# Editing an antibody Fv against a FeoA-like protein

An arginine on a β-strand was the most distinctive residue of this site, offering a positive charge, hydrogen-bond donors and a long stem to lie against. It belonged to a ferrous iron transporter FeoA-like domain-containing protein from Spiroplasma, of which the sequence below may be a single domain. All structures and binding outcomes here were predicted from models, not measured.

Target: MLGKEYCGKKVTVVRINPLIENEFLHKIHQIGIYPQQEIEVIKYQNKILHIKVNNIEYAINIDQAKYIEVRYVVS

Starting Fv: VH: QVQLQQSGAELVKPGASVKISCKASGVTFTDEAMNWVKQRPGKGLEWIGQIYPKYGHVNYNGKFKGKATLTADKSSSTAYMQLSSLSSEDSAVYFCARETTYGDSYAMAYWGQGTSVTVSS VL: DIQMTQTTSSLSASLGDRVTISCRASQDIAKYLNWYQQKPDGTVKLLIYYASSLYSGVPSRFSGSGSGTDYSLTISNLEQEDIATYFCQQEVKLPWTFGGGTKLEIK

In silico complex, binder last:
């Protein structure tokens, strides 16, 4: 699950949990988060996870990030 | 029990197009990708691309961009692959294959029976 | 693209044998390696995912191992139904790529 343990790391989306709220699903699709998408996890502050998708920085609530199932990028 | 049923064999002329179907049963049409794989005799297996039907998101092998077009119809639980501008190199067996739900894996757990496409002059 | 190599294209063995099929990746794939079985009638099944995880319903005589760039599939106590072609496949980076296959025949 996408979370603060990945700070300073890159991850790839495996699946999006089907229990995700539809409004949040729409939001992450708009910023380009789909299965196979690479996400750079920048930092965590005040329940906000800072991420980079396609070189654009975004902020998502940590409680919502858990619906994005990820794995480490192999480099 | 998950089953993938593909449409029947195709005999087509060079330059034509063909559309192969892959109907899923025994499973909810969900977040897992439907993949398409080409097998020519003696050439092994080539991944063509995948579609996430719930999201409408498609990833192509660059080798097949412009050749293959992947679509899906969620209401009928059917995925489609259209092959355009057919040539003899497109003669092959084509499989649809669905991702597992297990672990952090994209492994293709369920495979259709294959569809033979023969391009003849 | 990540190249997958199965240097052995064909292998003959006797019933009851233990056989090992090798697969090498052109770069580290960190165990994101799957094995598939294609029967002579063309049907394809997933055997192993994540290098060593046995897929549901697959007989325990199949096992997978390896790390980094080098992987193998082992079939212990070979049975007639194991006549097939075996493919490895990486799932680290798109496009997914397969090894050339290893055809297993019974003497």

The prefixes H: and L: mark the antibody's heavy and light chains, each numbered sequentially rather than by an antibody scheme. Residues without a prefix are the target's.

In the starting model, that arginine, R71, met CDR-H3, CDR-L1 and CDR-L3. Strand residues V13, V14, R15 and Q36 and loop residue V74 made further contacts, while CDR-H2 covered helical L25 and H29 and loop residues Y34 and P35. Each step was built on, and compared with, the best design so far, called the incumbent.

## Step 1

Between the incumbent and the H:Y106->W/L:Y32->L variant, the incumbent was predicted to be much the better binder. H:Y106, in CDR-H3, had hydrogen-bonded to the V13 backbone and rested against V14, Q36 and R71. L:Y32, in CDR-L1, had lain against R71 and V74. The variant could not be placed reliably, and either change could have been responsible, since both altered the surroundings of R71.

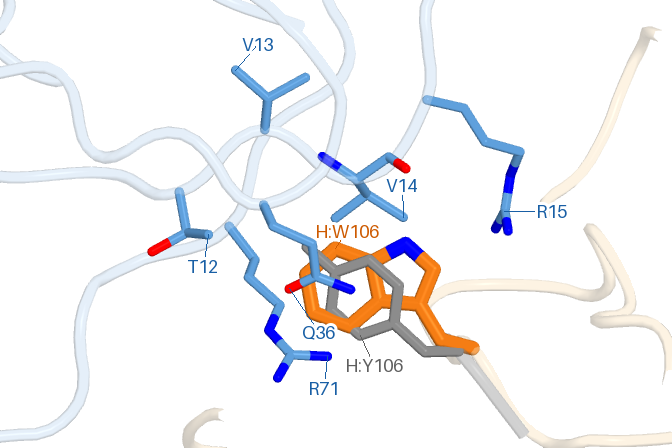
H:Y106->W, laid onto the earlier pose near V13, V14, Q36 and R71, with the old side chain gray, the new one orange and target residues blue. Each close-up shows one of several predicted models, with close polar atoms joined by dashes; the text goes by what most predictions agree on, which may be fewer bonds.

## Step 2

H:Y52->R/H:T100->Q was predicted to be strongly affinity-reducing. In CDR-H2, H:Y52 had covered P35 and hydrogen-bonded to Q36, whereas H:T100 in CDR-H3 had only grazed R15. No trustworthy pose emerged. Aromatic rings stack well on proline, so a flexible, charged arginine may have been a poor substitute, although it was not tested alone.

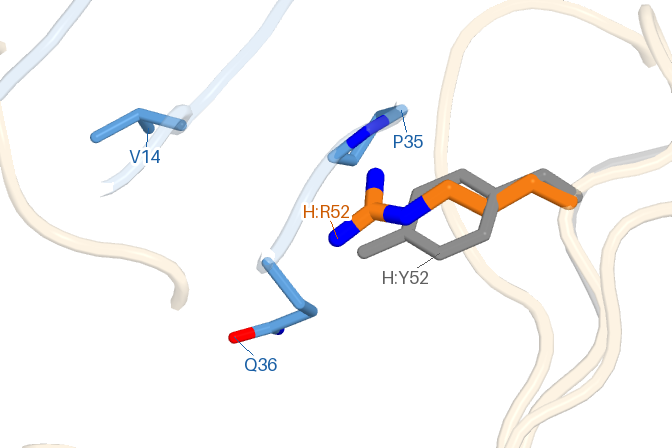
H:Y52->R, laid onto the earlier pose beside V14, P35 and Q36.

## Step 3

With L:Y32->F, the Fv was expected to grip the target far less well. Phenylalanine retained the ring that had touched R71 and V74 and lacked only the hydroxyl, yet the model no longer settled on a dependable complex. This single replacement pointed to a role for the hydroxyl, which the contacts did not explain: the tyrosine had shown no hydrogen bond to the target.

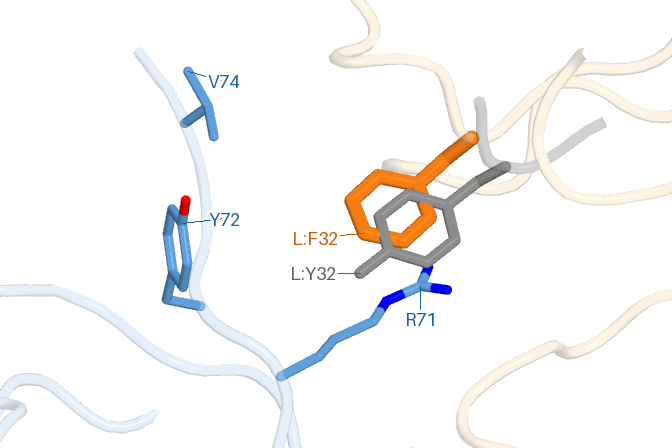
L:Y32->F near R71, Y72 and V74.

## Step 4

H:Y102->T/H:G103->V was a large predicted loss for binding. Within CDR-H3, H:Y102 had no lasting target contact, but the H:G103 backbone had hydrogen-bonded to R15. The variant's placement was uncertain. Glycine permits backbone angles that β-branched valine resists, so the loop may have changed shape, possibly with help from the neighboring threonine.

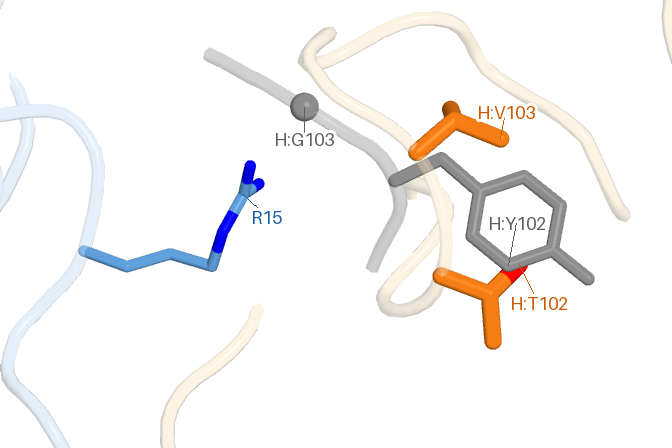
H:Y102->T/H:G103->V, laid onto the earlier pose beside R15.

## Step 5

On making H:D104->L/L:Y32->E, predicted binding fell sharply. Both original residues had pressed against R71, and H:D104 in CDR-H3 had also bonded to it through its backbone. No reliable pose remained. An acid near an arginine can look attractive, but this pair removed one acid to add another, and sacrificed the tyrosine already found to be sensitive.

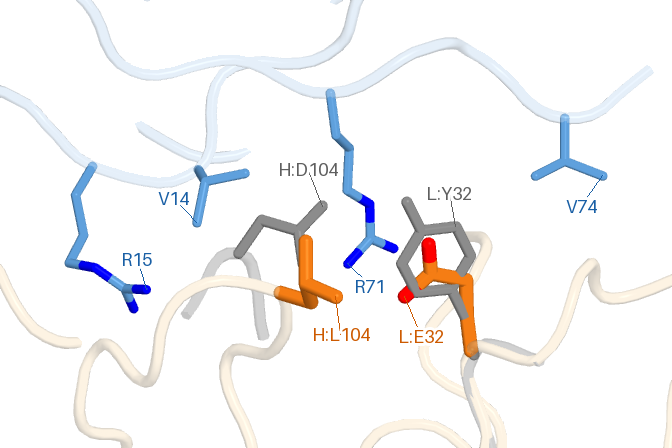
H:D104->L/L:Y32->E, laid onto the earlier pose near V14, R15, R71 and V74.

## Step 6

Between the incumbent and the L:Y55->H variant, the variant was predicted to bind better, and it became the incumbent. Neither residue at this CDR-L2 position maintained contact with the target. Elsewhere, the backbone of L:V92 in CDR-L3 gained a hydrogen bond to R71. The benefit was presumably indirect, though the contacts did not reveal how it arose.

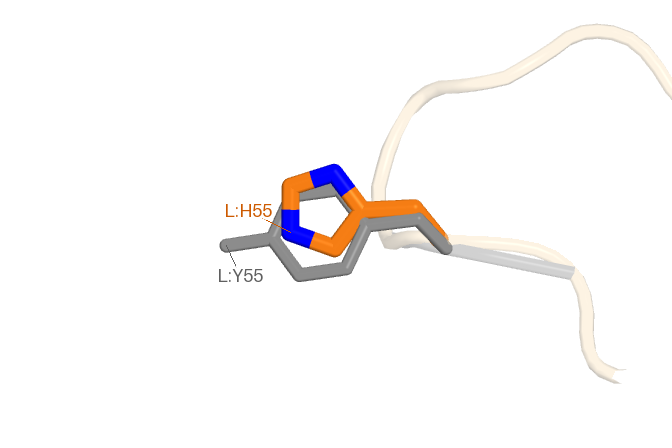
L:Y55->H, with the old binder laid onto the new pose and no target residue close enough to draw.

## Step 7

H:Y55->M/L:K93->R was classed as strongly affinity-reducing in the model. H:Y55 in CDR-H2 had spread across H29, Y34 and P35, while L:K93 in CDR-L3 had merely brushed E38. The variant yielded no convincing complex. Methionine is hydrophobic but has no flat face for these ring-bearing residues, making it a likelier cause than the conservative change to arginine.

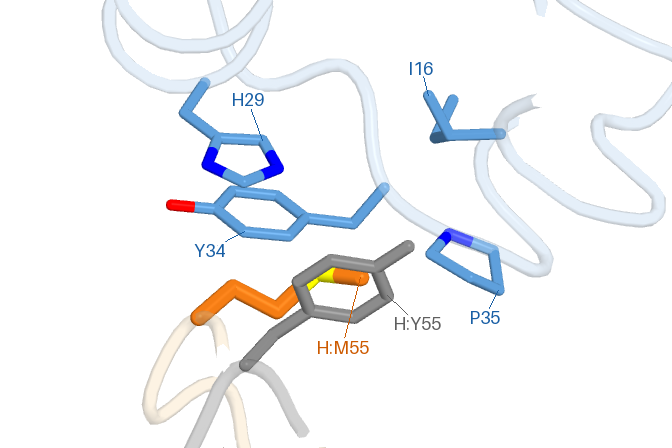
H:Y55->M among I16, H29, Y34 and P35.

## Step 8

With H:K54->L/H:Y106->R, the predicted grip improved, and both replacements were carried forward. In CDR-H2, H:L54 lost the lysine's faint contact with P18. H:R106 preserved the tyrosine's packing on V14 and a hydrogen bond to Q36, but gave up the V13 bond and brought a like charge close to R71. Arginine's long stem and polar tip may have suited V14 and Q36 enough to offset repulsion, or the leucine may have supplied the gain.

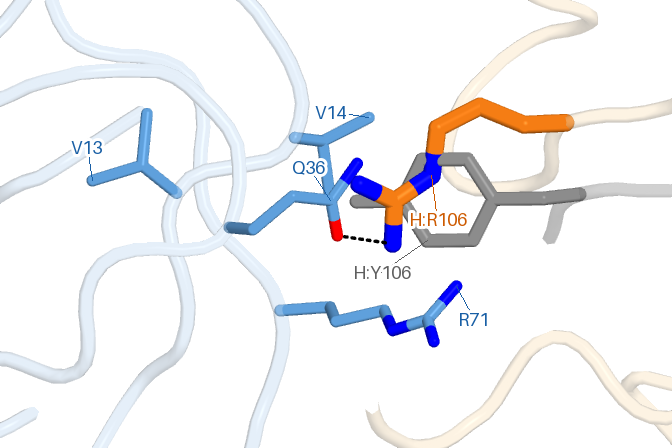
H:Y106->R near V13, V14, Q36 and R71.

## Step 9

L:V92->E/L:W96->N, both in CDR-L3, was a predicted loss for binding and was discarded. L:E92 kept the valine's contacts with R71 and V74 and added a hydrogen bond to the V74 backbone. L:N96 scarcely reached Q36, against which the tryptophan had rested. Meanwhile, H:R106 traded its Q36 hydrogen bond for packing, and L:Y32 lost contact with V74. The new bond apparently did not repay these wider disturbances.

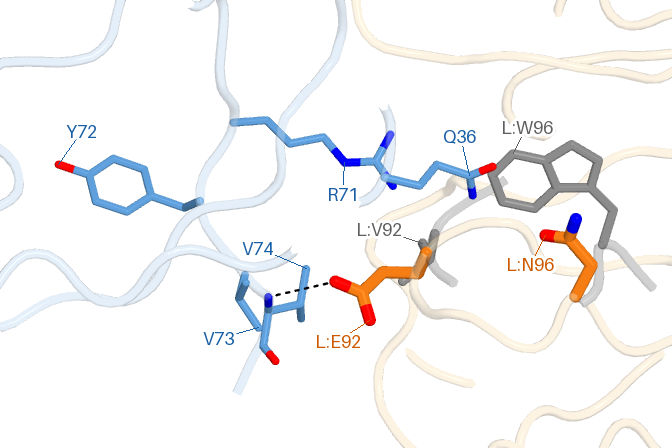
L:V92->E/L:W96->N near Q36, R71 and V74.

## Step 10

After H:G56->N/H:T101->V, predicted binding rose, and the variant became the incumbent. Position H:56 in CDR-H2 still had no persistent target contact, and H:V101 in CDR-H3 skimmed V14 and R15 as threonine had. H:Y52 and H:R106 both lost hydrogen bonds to Q36, while the close approach of H:R106 to R71 disappeared. Relief of repulsion may have helped, but the contacts gave no clear explanation.

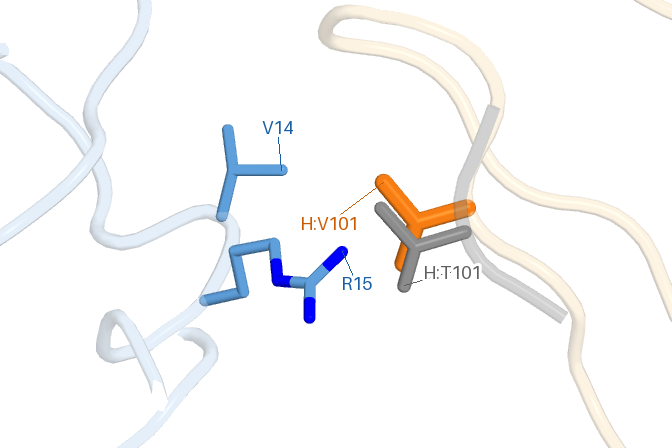
H:T101->V beside V14 and R15.

## Step 11

Between the incumbent and the H:D104->P/L:E91->D variant, the prediction favored the incumbent by a wide margin. H:P104 only grazed V14 and R71, losing the aspartate's packing and backbone bond to R71. In CDR-L3, L:D91 kept its backbone bond to R71 but lost the salt bridge, probably because aspartate is one carbon shorter than glutamate. Both replacements thus loosened contact with the same arginine.

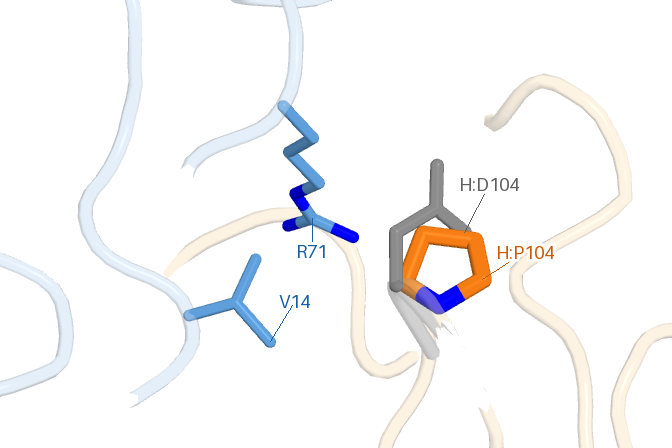
H:D104->P beside V14 and R71.

## Step 12

H:Y52->L/H:V101->I was predicted to be affinity-reducing and was not kept. Leucine still touched P35, and isoleucine turned a glancing contact with R15 into real packing. The contacts therefore did not account for the decline. One possibility, consistent with step 2, was that an aromatic ring suited P35 better than an aliphatic chain.

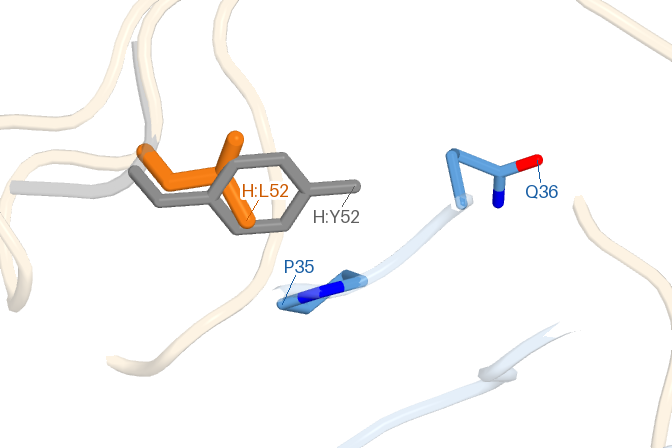
H:Y52->L beside P35 and Q36.

## Step 13

With L:Y32->E/L:E91->R, the modeled grip was far weaker, and no credible pose was found. The pair removed the ring against R71 and V74 and put a positive charge where glutamate had formed the salt bridge to R71. Repulsion was plausible but could not be isolated, because even a mild change at L:32 had been costly.

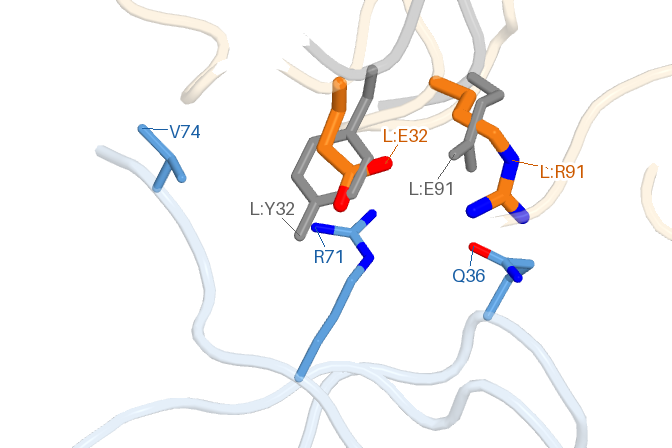
L:Y32->E/L:E91->R near Q36, R71 and V74.

## Step 14

L:I29->M/L:W96->V was a predicted gain for binding, and both replacements were kept. In CDR-L1, L:M29 touched V74 as lightly as isoleucine had. L:V96 gave up the tryptophan's contact with Q36, but H:Y52 now packed against Q36, and H:R106 regained its Q36 hydrogen bond and its packing on V14. The smaller residue may have let the heavy chain settle closer. Losing the tryptophan was therefore unlikely to be the whole explanation of step 9.

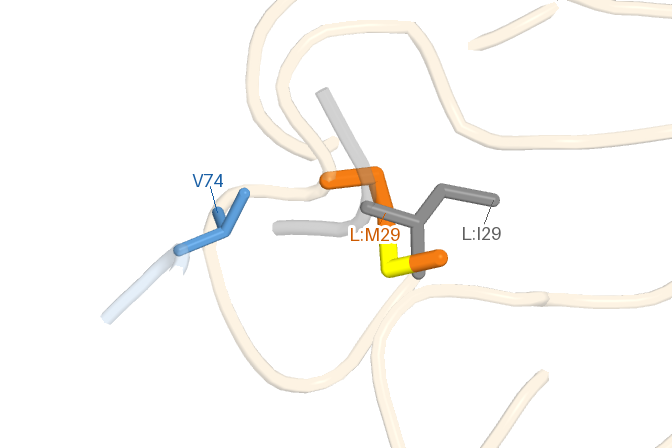
L:I29->M beside V74.

## Step 15

Following H:Y55->D/H:H57->W, predicted binding dropped steeply, so the incumbent stood. H:Y55 had covered I16, L25, H29, Y34 and P35. Aspartate retained only the packing on L25, adding hydrogen bonds to H26 and H29. Its CDR-H2 neighbor H:57 moved from Y34 to H26, H29 and Q30. The pose shifted, H:E32 replaced H:D31 as the salt-bridge partner of R15, and H:Y52 and H:R106 lost contacts with Q36. The new polar bonds seemed a poor exchange for broad aromatic coverage.

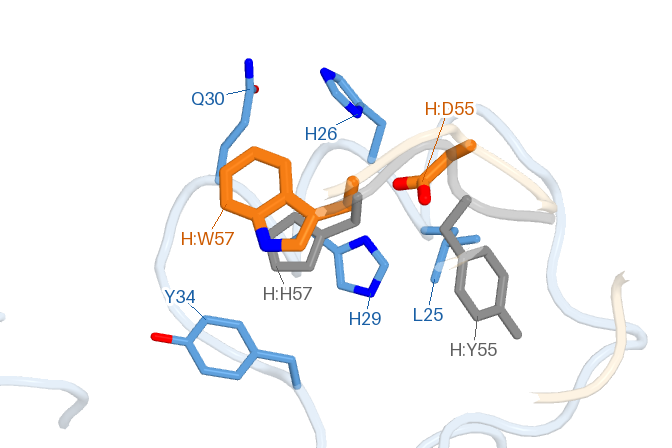
H:Y55->D/H:H57->W, with the old binder laid onto the new pose near L25, H26, H29, Q30 and Y34.

## The resulting design

The best design came from step 14 and carried H:K54->L/H:G56->N/H:T101->V/H:Y106->R/L:I29->M/L:Y55->H/L:W96->V. It was predicted to bind far better than the starting Fv, with a confidently modeled interface.

Final Fv: VH: QVQLQQSGAELVKPGASVKISCKASGVTFTDEAMNWVKQRPGKGLEWIGQIYPLYNHVNYNGKFKGKATLTADKSSSTAYMQLSSLSSEDSAVYFCARETVYGDSRAMAYWGQGTSVTVSS VL: DIQMTQTTSSLSASLGDRVTISCRASQDMAKYLNWYQQKPDGTVKLLIYYASSLHSGVPSRFSGSGSGTDYSLTISNLEQEDIATYFCQQEVKLPVTFGGGTKLEIK

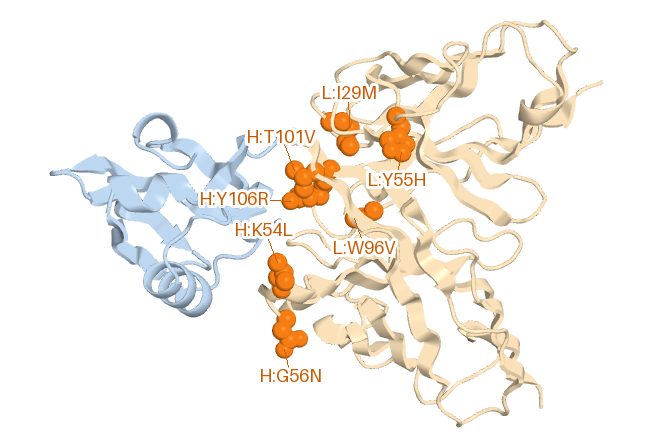
The final complex, with the target pale blue, the binder pale orange and side chains that differ from the start shown as orange spheres.

## What this target wants from a binder

Around R71 and V74, the predictions favored tyrosine at L:32, a glutamate long enough to form a salt bridge at L:91, and backbone hydrogen bonds from H:D104, L:E91 and L:V92. Small hydrophobic residues, L:A30 and L:V92, covered V74.

Over the surface from I16 to P35, they favored aromatic side chains: H:Y55 across the patch, H:Y52 on P35 and H:H57 on Y34. Q36 took hydrogen bonds from H:Q50 and H:R106 and packing from L:L94, while R15 paired with the acidic H:D31. Arginine was accommodated at H:106 despite lying near R71 in the final model, and L:96 did not need to be large.

The predictions argued against replacing L:Y32, even with phenylalanine. More tentatively, since the evidence came from paired replacements, they disfavored shortening or reversing the charge of L:E91, removing the rings at H:52 or H:55, and constraining H:G103 or H:D104. Most of the retained replacements had little direct target contact, suggesting that the best approach was to preserve the central contacts and adjust their surroundings.